# Redesigning a nanobody against ParE, one mutation set at a time

The target is the plasmid stabilization system protein ParE from Rhizobiaceae, and the binder is a nanobody.

Target sequence: MEVVYLPQAVADLRWMRRYYVSIFPQGAKRAREQVVATERLLSGNPHVGEMLGIADVREFPIRRTPFTFIYRIRSERVEILRVWDQRGDPGRFSV

Starting nanobody: QVQLVESGGGLVQAGGSLRLSCAASGSLSLISRLGWYRQAPGKERELVAAIKRSSTRTYYADSVKGRFTISRDNAKNTVYLQMNSLKPEDTAVYYCAAINVLLQKIYWGQGTQVTVSS

Here is the predicted structure of the unmutated complex.
Amino acid sequence: MEVVYLPQAVADLRWMRRYYVSIFPQGAKRAREQVVATERLLSGNPHVGEMLGIADVREFPIRRTPFTFIYRIRSERVEILRVWDQRGDPGRFSV
Amino acid sequence: QVQLVESGGGLVQAGGSLRLSCAASGSLSLISRLGWYRQAPGKERELVAAIKRSSTRTYYADSVKGRFTISRDNAKNTVYLQMNSLKPEDTAVYYCAAINVLLQKIYWGQGTQVTVSS
């Protein structure tokens, strides 16, 4: 099943990359590997994520990172809606 | 709209304990997590602990792991923060938060002061 990032998730993913470049560059390779591994897992096992409790939305953690995929299952694809930072920086929210 | 009512703050000696409570009400259907943030003087507000509304999965800041415990009572839409082994650096205003992950929006309570004296 194809994995697709919706526009807000693309922006979230860019923010995640900047975090590793500026704050934790030594973890950048592992983080990329974990993103790819998680994409593959969801592609083959789309129902593995825990239900978020909102409509048909699920979440699944990107291991060894503070980030989580927020996603839904469509007929032919997995749609990534957000890449959520579990540390929840409030400076990025509610504008 | 979402309303959050906090209680349980106060003054306590280092090594002591406090329990914070937060009752959530209003339009909660899009709220995926409840949690606690804190803001010390001169510092930015930071996440302390969060708990999912749909499960028992929790998150803790590294600085409070092993000392603080978040829990909830779904029947009352209430979240608790048990704070043990308190240190002066835990002194802050503690804010209850209701989090909509999809919209990246946080609803805030009024805050409750926690002061830990040495």

Every structure here, and every change in binding, is a computational model's prediction and not a laboratory observation. Residues are numbered sequentially along each chain as shown.

## S54A and L102P

This design changed two nanobody loops at once. In CDR2, S54 made a hydrogen bond to the backbone of the target's M51, and S54A removed the hydroxyl responsible. In CDR3, L102 packed against the target's V57 and L81, while its own backbone hydrogen-bonded to R82. L102P put a rigid proline there.

Predicted affinity increased, so this pair became the working design. A54 kept only light contact with the target's M51, L52 and G53. P102 left the V57 and L81 area and packed on L52 and I54 instead. Nearby, the binder's Q104 gave up a hydrogen bond to D12 and gained one to the backbone of R92, and I99 now reached F93. A plausible reading is that the nonpolar proline suits the nonpolar L52 and I54, but the two mutations were not separated, so neither can take the credit.

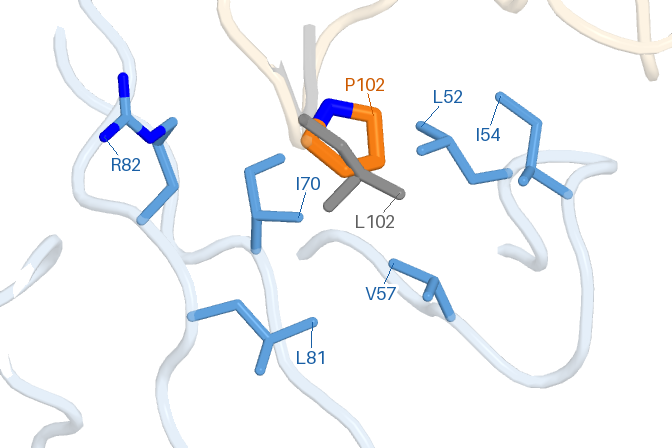
Close-up of L102P, with the old side chain in gray, the new one in orange and target residues L52, I54, V57, I70, L81 and R82 in blue. In every panel, a dashed line is a polar contact in that particular model; the text goes by what most predictions agree on, which may be fewer bonds.

## R33S, A54R and I106M

Three loops changed together here. R33 in CDR1 formed a salt bridge with the target's E59, and R33S replaced its charge with a short polar group. A54R put a long, positive side chain where alanine had only grazed the M51 to G53 stretch. In CDR3, I106 packed on the target's F93 and shared a backbone-to-backbone hydrogen bond with S94, and I106M swapped it for a longer, more flexible side chain.

The modelled interaction got far weaker, and the working design stayed as it was. The model could not place this variant on the target with any confidence, so there are no new contacts to read. Losing the positive partner of E59 is a likely contributor, but with three mutations at once the damage cannot be assigned.

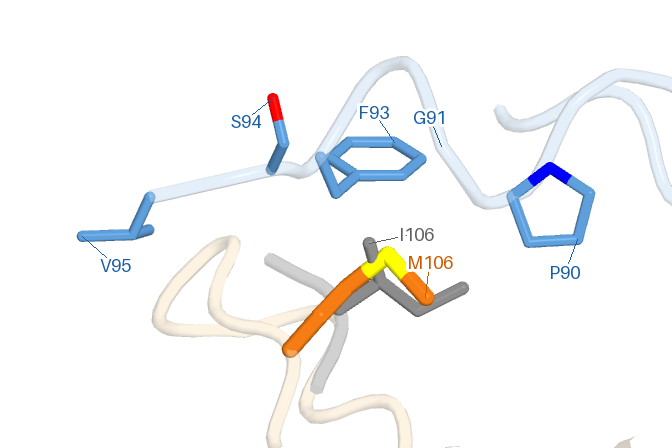
Close-up of I106M, with target residues P90, G91, F93, S94 and V95.

## K52Y

K52 sits in CDR2, where it formed salt bridges with two acidic target residues, E50 and E59, and packed along E59 as well. K52Y exchanged that positive charge for a neutral aromatic ring.

This single mutation is predicted to destabilize the complex severely, and it was not carried forward. No reliable bound arrangement came out of the model, so what Y52 would touch is unknown. The simplest inference is about charge: tyrosine cannot form a salt bridge with either glutamate.

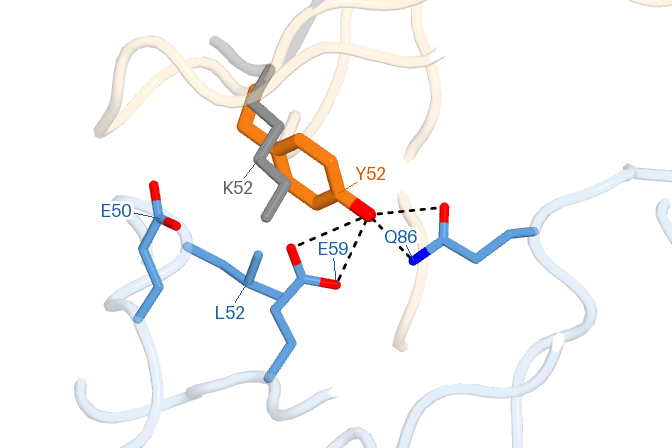
Close-up of K52Y, with target residues E50, L52, E59 and Q86.

## S55A

S55, also in CDR2, hydrogen-bonded to the target's E50. S55A trimmed away the hydroxyl and left a small methyl group, changing very little in size.

Predicted affinity decreased by a large margin, so S55 stayed in the working design. As with K52Y, the model lost its confident placement of the binder, and the new contacts cannot be described. Since the two side chains are so close in size, the likely problem is the lost polarity: alanine has nothing to offer E50 in place of that hydrogen bond.

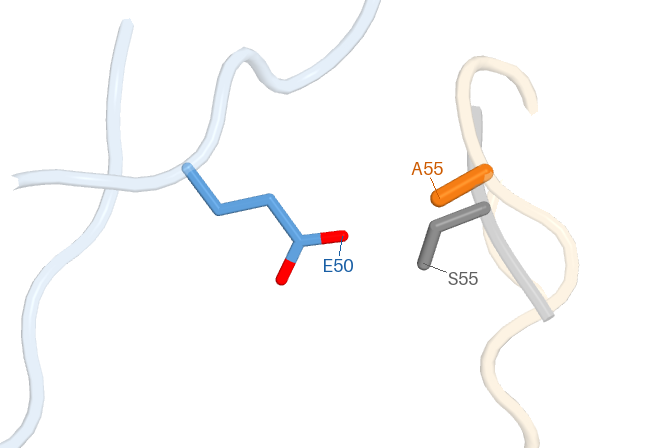
Close-up of S55A, with target residue E50.

## R57I

R57 lies a little further along CDR2 and formed a salt bridge with E50, the same target residue that K52 and S55 engage. R57I replaced the long, charged side chain with a branched hydrophobic one.

Predicted affinity was essentially unchanged, and the working design kept its arginine. I57 merely brushed against E50, and the salt bridge was gone. The contrast with K52Y is useful. One explanation is that E50 still had K52 and S55 as partners, making the arginine's charge largely redundant.

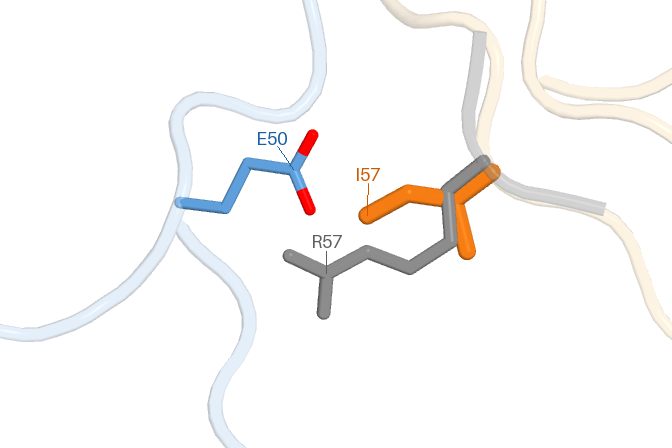
Close-up of R57I, with target residue E50.

## Q104E

Q104 in CDR3 was one of the busiest binder residues. Its side chain hydrogen-bonded to the target's R82 and to the backbone of R92, and it packed among R82, W84, R92 and F93. Its backbone also paired with that of S94. Q104E kept nearly the same size and shape but turned a neutral amide into a negatively charged acid.

The mutation is predicted to diminish binding drastically, and it was dropped. The model gave no dependable position for E104. On charge alone the result is surprising, because two arginines are close by. A possible reason is that a full charge is costly beside the aromatic W84 and F93, though the contacts do not prove it.

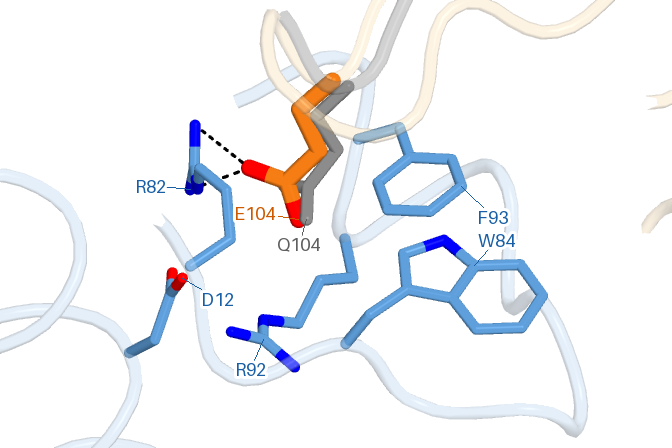
Close-up of Q104E, with target residues D12, R82, W84, R92 and F93.

## A54G

By this point A54 touched the target's M51, L52 and G53 only lightly. A54G removed its one methyl group, leaving glycine in the middle of CDR2.

For so small a change, the predicted loss of affinity was very large, and alanine was retained. Once again the modelled complex was too uncertain to interpret. The faint contacts of A54 do not account for a drop of this size. Glycine does make a chain more flexible, so a looser CDR2 is one possible cause, given that K52 and S55 sit in the same loop.

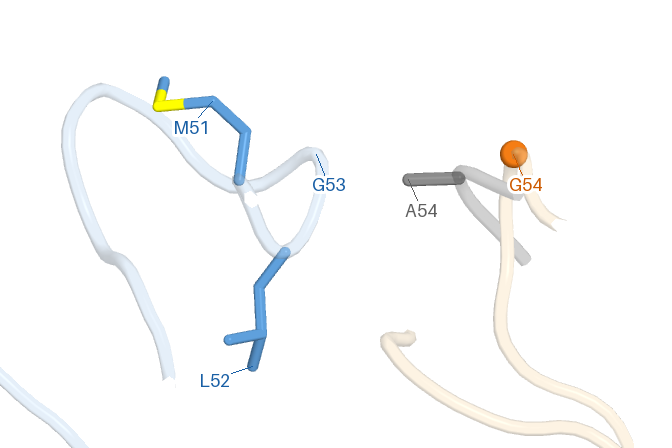
Close-up of A54G, with target residues M51, L52 and G53.

## R57T

This design returned to position 57, where R57 still held its salt bridge with the target's E50. R57T installed a short, polar, uncharged side chain.

The mutation is predicted to boost binding, and T57 joined the working design. Like isoleucine before it, T57 only skimmed E50, so the gain did not come from a new contact there. Both replacements gave up the salt bridge, but only threonine improved the prediction. The difference may lie in polarity, with a small polar group suiting this lightly covered spot better than a greasy one. The listed contacts leave the gain largely unexplained.

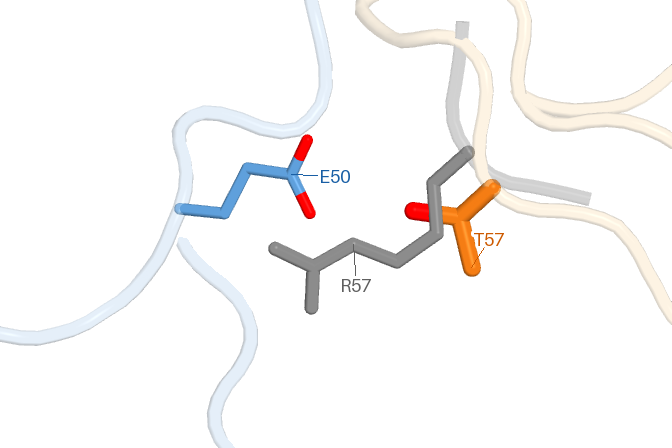
Close-up of R57T, with target residue E50.

## V101M

V101 is a compact hydrophobic residue in CDR3 that packed on the target's I70 and W84. V101M kept the hydrophobic character but made the side chain longer and more flexible.

The modelled interaction became weaker, and valine stayed. M101 held on to W84 but exchanged I70 for L52. The salt bridge between the binder's R33 and the target's E59 also disappeared, even though R33 itself had not changed. The likely reason is size: the longer methionine appears to fit this place less neatly than valine.

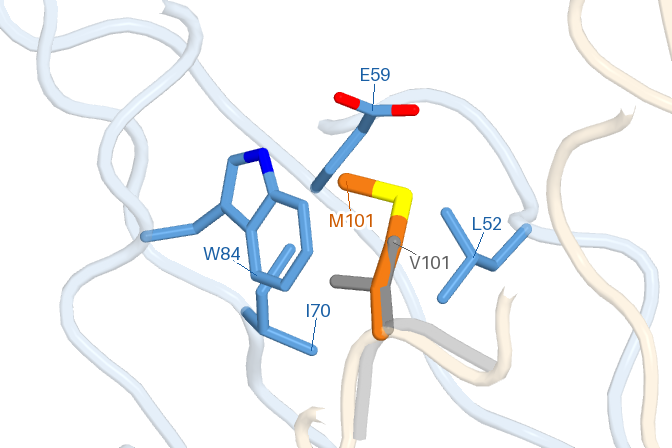
Close-up of V101M, with target residues L52, E59, I70 and W84.

## S29N, L30W and K105P

Two of these mutations were in CDR1, where S29 and L30 each made only marginal contact with the target's I54. S29N added a larger polar group, and L30W a bulky aromatic one. The third was in CDR3, where K105 packed on V95, and K105P replaced a flexible, charged side chain with a rigid, neutral one.

Predicted affinity fell sharply, and none of the three was kept. The model offered no convincing complex, so their new surroundings are unknown. Proline restricts the backbone, and K105 lies between two residues whose backbones paired with S94, which makes K105P a reasonable suspect. It remains only a suspect, because the three were never tested apart.

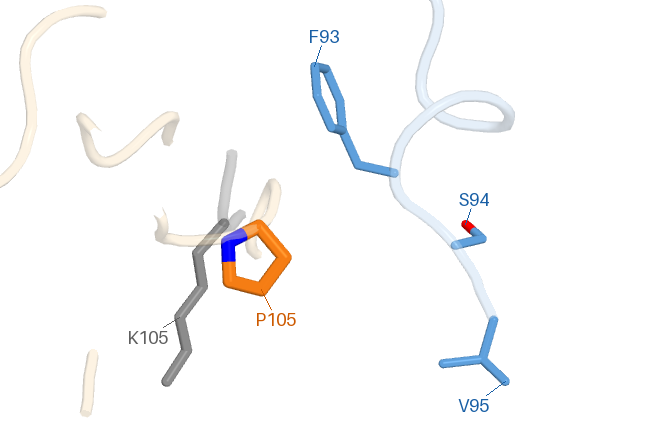
Close-up of K105P, with target residues F93, S94 and V95.

## R33Q, P102L and L103A

R33 formed a salt bridge with the target's E59 and a hydrogen bond to Q86, and R33Q made it neutral. P102 packed on L52 and I54, and P102L restored the leucine of the starting nanobody. L103 barely met S94, and L103A shortened it.

Together they are predicted to destabilize the complex, so the working design did not change. Q33 was left with slight contact to W84. L102 went back to its original neighbours, packing on V57 and L81 with its backbone hydrogen-bonded to R82. A103 lightly touched R82 and S94. The salt bridge from the binder's K52 to E50 was lost too. The missing charge opposite E59 probably hurt, but the share due to each mutation is unknown.

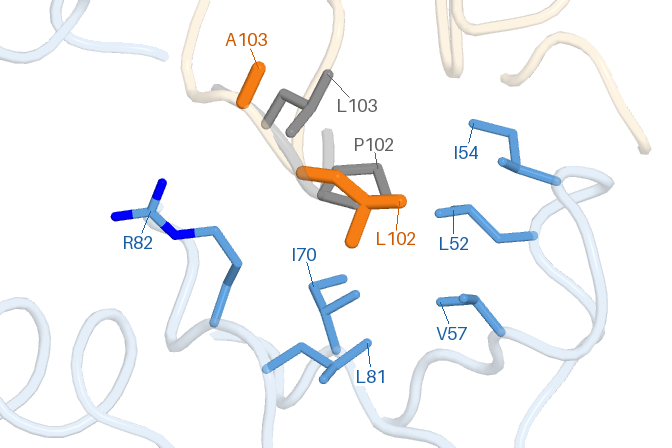
Close-up of P102L and L103A, with target residues L52, I54, V57, I70, L81 and R82.

## I106L

I106 packed on the target's F93, and its backbone paired with that of S94. I106L on its own is a subtle test, since the two residues have the same number of atoms and are equally hydrophobic, differing only in where the side chain branches.

Predicted affinity decreased, and isoleucine was kept. L106 still packed on F93, but the backbone pairing with S94 was gone, and the binder's I99 no longer reached F93. L47 picked up a contact with R87, which evidently did not compensate. With size and polarity matched, side-chain shape is the likeliest difference.

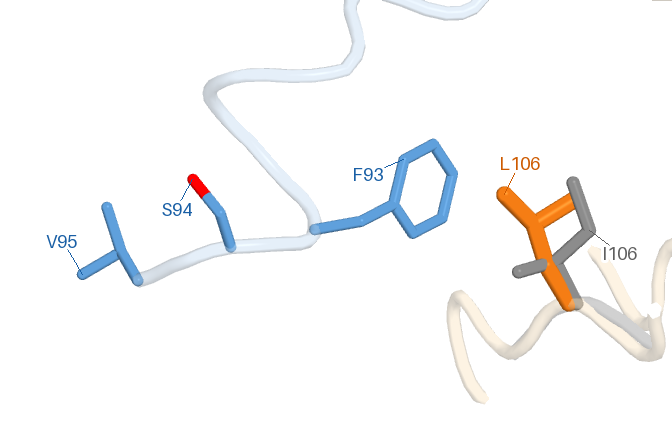
Close-up of I106L, with target residues F93, S94 and V95.

## S55D

This design went back to S55, the CDR2 residue hydrogen-bonded to the target's E50. S55D replaced the hydroxyl with a negatively charged group.

The mutation is predicted to weaken binding greatly, and serine remained. No trustworthy pose emerged for D55. Here the inference is simple: two negative charges, D55 and E50, should repel each other. Together with S55A, this suggests that the position needs a polar group, and a neutral one.

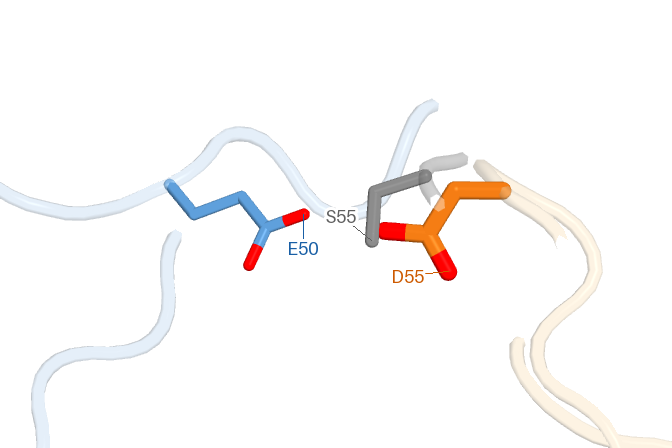
Close-up of S55D, with target residue E50.

## L30E

L30 in CDR1 lay at the margin of the interface, just touching the target's I54. L30E exchanged a hydrophobic side chain for a negatively charged one.

Despite that drastic change in character, predicted affinity held steady, and the working design kept leucine. E30 touched I54 as faintly as L30 had. A residue with so little contact probably has little influence, whichever side chain it carries.

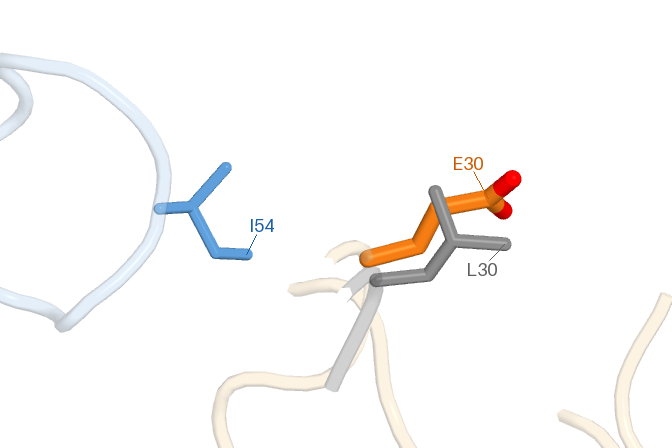
Close-up of L30E, with target residue I54.

## S32T, L103R and I106L

S32 in CDR1 packed on the target's L52 and I54, and S32T added a methyl group while keeping the hydroxyl. L103R replaced a hydrophobic side chain near S94 with a long positive one. I106L appeared again, this time in company.

The modelled interaction weakened, and the set was discarded. Yet the contacts scarcely moved. T32 still packed on L52 and I54, R103 lightly met R82 and S94, and L106 kept both its packing on F93 and its backbone pairing with S94. Placing a positive R103 near the positive R82 may have been unfavourable. I106L had already lowered the prediction alone, so it may have contributed here as well.

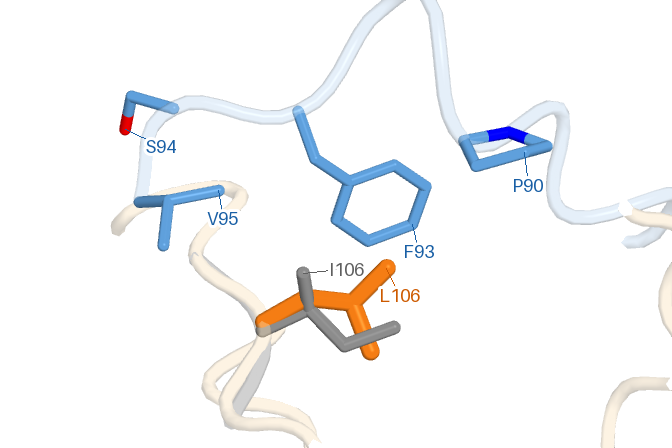
Close-up of I106L, with target residues P90, F93, S94 and V95.

## S32N and A54D

S32N gave the CDR1 residue that packed on L52 and I54 a larger, amide-bearing side chain. A54D placed a negative charge at the CDR2 position that lightly touched M51, L52 and G53.

The pair is predicted to diminish binding severely, and the working design was left alone. N32 kept I54 but lost L52, and D54 just grazed L52 and G53. The binder's R33 also lost its hydrogen bond to Q86. A negative charge close to the loop that carries E50 is a plausible liability, though these modest contact losses do not fully explain so large a drop, and the two mutations were not separated.

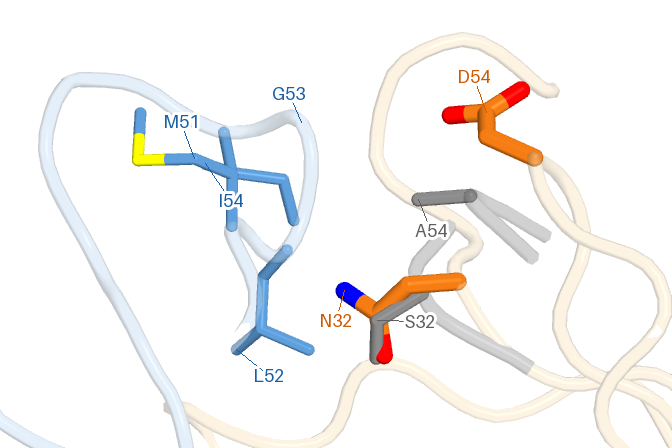
Close-up of S32N and A54D, with target residues M51, L52, G53 and I54.

## T56D, L103A and Q104N

T56 in CDR2 had no steady contact with the target, and T56D gave it a negative charge. L103A shortened the residue that barely touched S94. Q104 packed on R82, W84, R92 and F93, with a side-chain hydrogen bond to the backbone of R92 and backbone pairing with S94. Q104N kept the neutral amide on a shorter side chain.

Predicted affinity increased, and all three mutations entered the working design. D56 still had no steady partner, and A103 touched R82 and S94 lightly. N104 packed on R82 and F93, hydrogen-bonded to W84 and to the backbone of R92, and added a further backbone hydrogen bond to S94. Some contacts vanished elsewhere: S32 with I54, K105 with V95, and the backbone pairing of I106 with S94. The retained amide probably helps N104 fit, in contrast to the charged Q104E, but the gain belongs to the set as a whole.

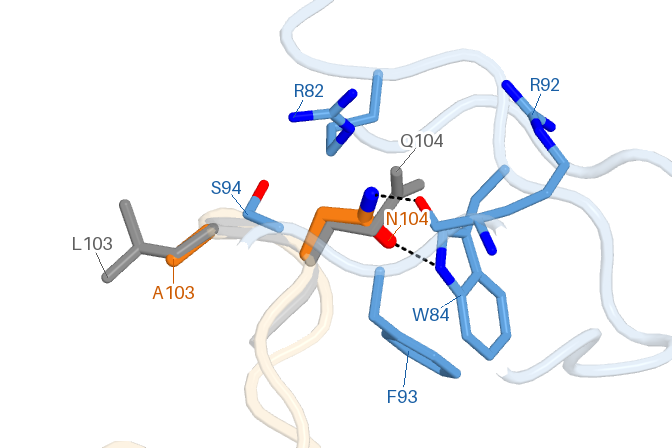
Close-up of Q104N and L103A, with target residues R82, W84, R92, F93 and S94.

## S29R

S29 remained at the rim, in faint contact with the target's I54. S29R introduced a long, positively charged side chain.

Predicted binding was effectively level, and serine was kept. R29 stretched only far enough to graze G53 as well as I54. Its charge found no acidic partner among those contacts, which may be why the extra length bought nothing.

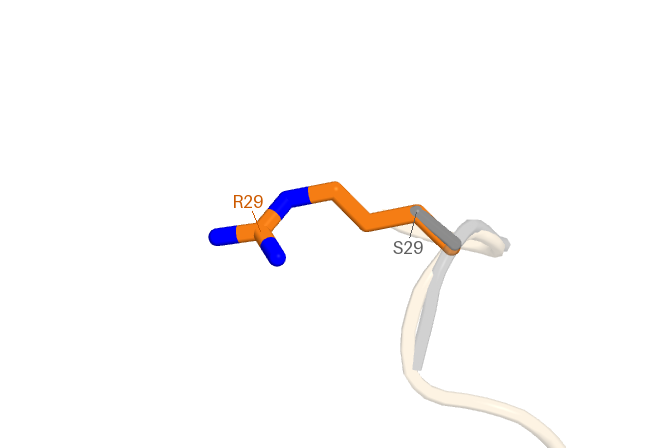
Close-up of S29R, where no target residue is close enough to be drawn.

## S29G

S29G went the other way at the same position, removing the side chain that had faintly touched I54.

Again the prediction did not shift noticeably, and the working design kept S29. G29 touched I54 about as lightly as serine had. Neither enlarging nor deleting this side chain mattered, consistent with a position at the edge of the interface.

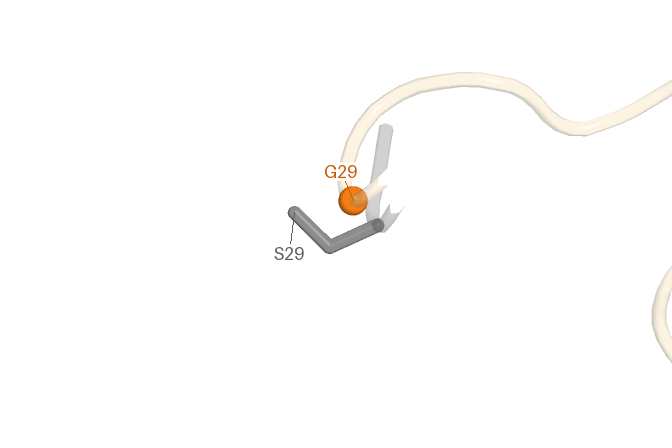
Close-up of S29G, where no target residue is close enough to be drawn.

## The best design

The overall best is the working design that came out of T56D, L103A and Q104N. Relative to the starting nanobody it carries S54A, L102P, R57T, T56D, L103A and Q104N. It is predicted to bind far more strongly than the start, in a pose the model holds with confidence.

Final nanobody: QVQLVESGGGLVQAGGSLRLSCAASGSLSLISRLGWYRQAPGKERELVAAIKRASDTTYYADSVKGRFTISRDNAKNTVYLQMNSLKPEDTAVYYCAAINVPANKIYWGQGTQVTVSS

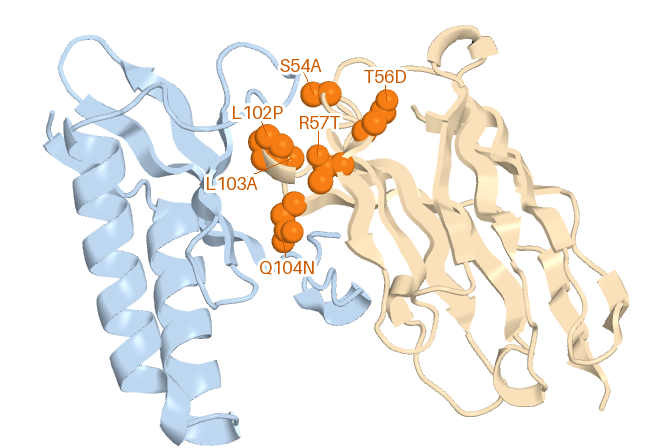
The whole final complex, with the target in pale blue, the binder in pale orange and the side chains that differ from the start shown as orange spheres.

## What this ParE surface wants from a binder

The predictions favor a positive charge facing the target's acidic E50 and E59. K52 serves both, and replacing it alone was very damaging. R33 pairs with E59, and both designs that neutralized it did worse, although always alongside other mutations. S55 needs to stay small, neutral and able to hydrogen-bond to E50, as both alanine and aspartate failed there. A third partner for E50 looks dispensable: position 57 tolerated isoleucine and improved with threonine.

Around the target's I70, W84 and F93, the predictions favor compact hydrophobic side chains. Valine at 101 outperformed methionine, and isoleucine at 106 outperformed leucine. At 104, a neutral amide among R82, W84, R92 and F93 looks right. Glutamate was very harmful, while asparagine came in with a successful set. Proline at 102, against L52 and I54, belonged to a successful pair, and the design that reversed it did worse, but neither comparison isolates it.

Position 54 is best kept as alanine. Glycine alone was very damaging, and arginine and aspartate both appeared in designs that failed badly. The edge of CDR1 offers little leverage: single mutations at 29 and 30 changed almost nothing. Y37 and W108, which pack near the target's G88 and P90, were never varied, so their importance is untested.

What to avoid, then, is losing the charge at 52, adding a negative charge at 55 or 104, and putting longer or differently branched side chains at 101 and 106. Negative charge is not ruled out everywhere, since T56D was part of a design that improved, at a position without steady target contact.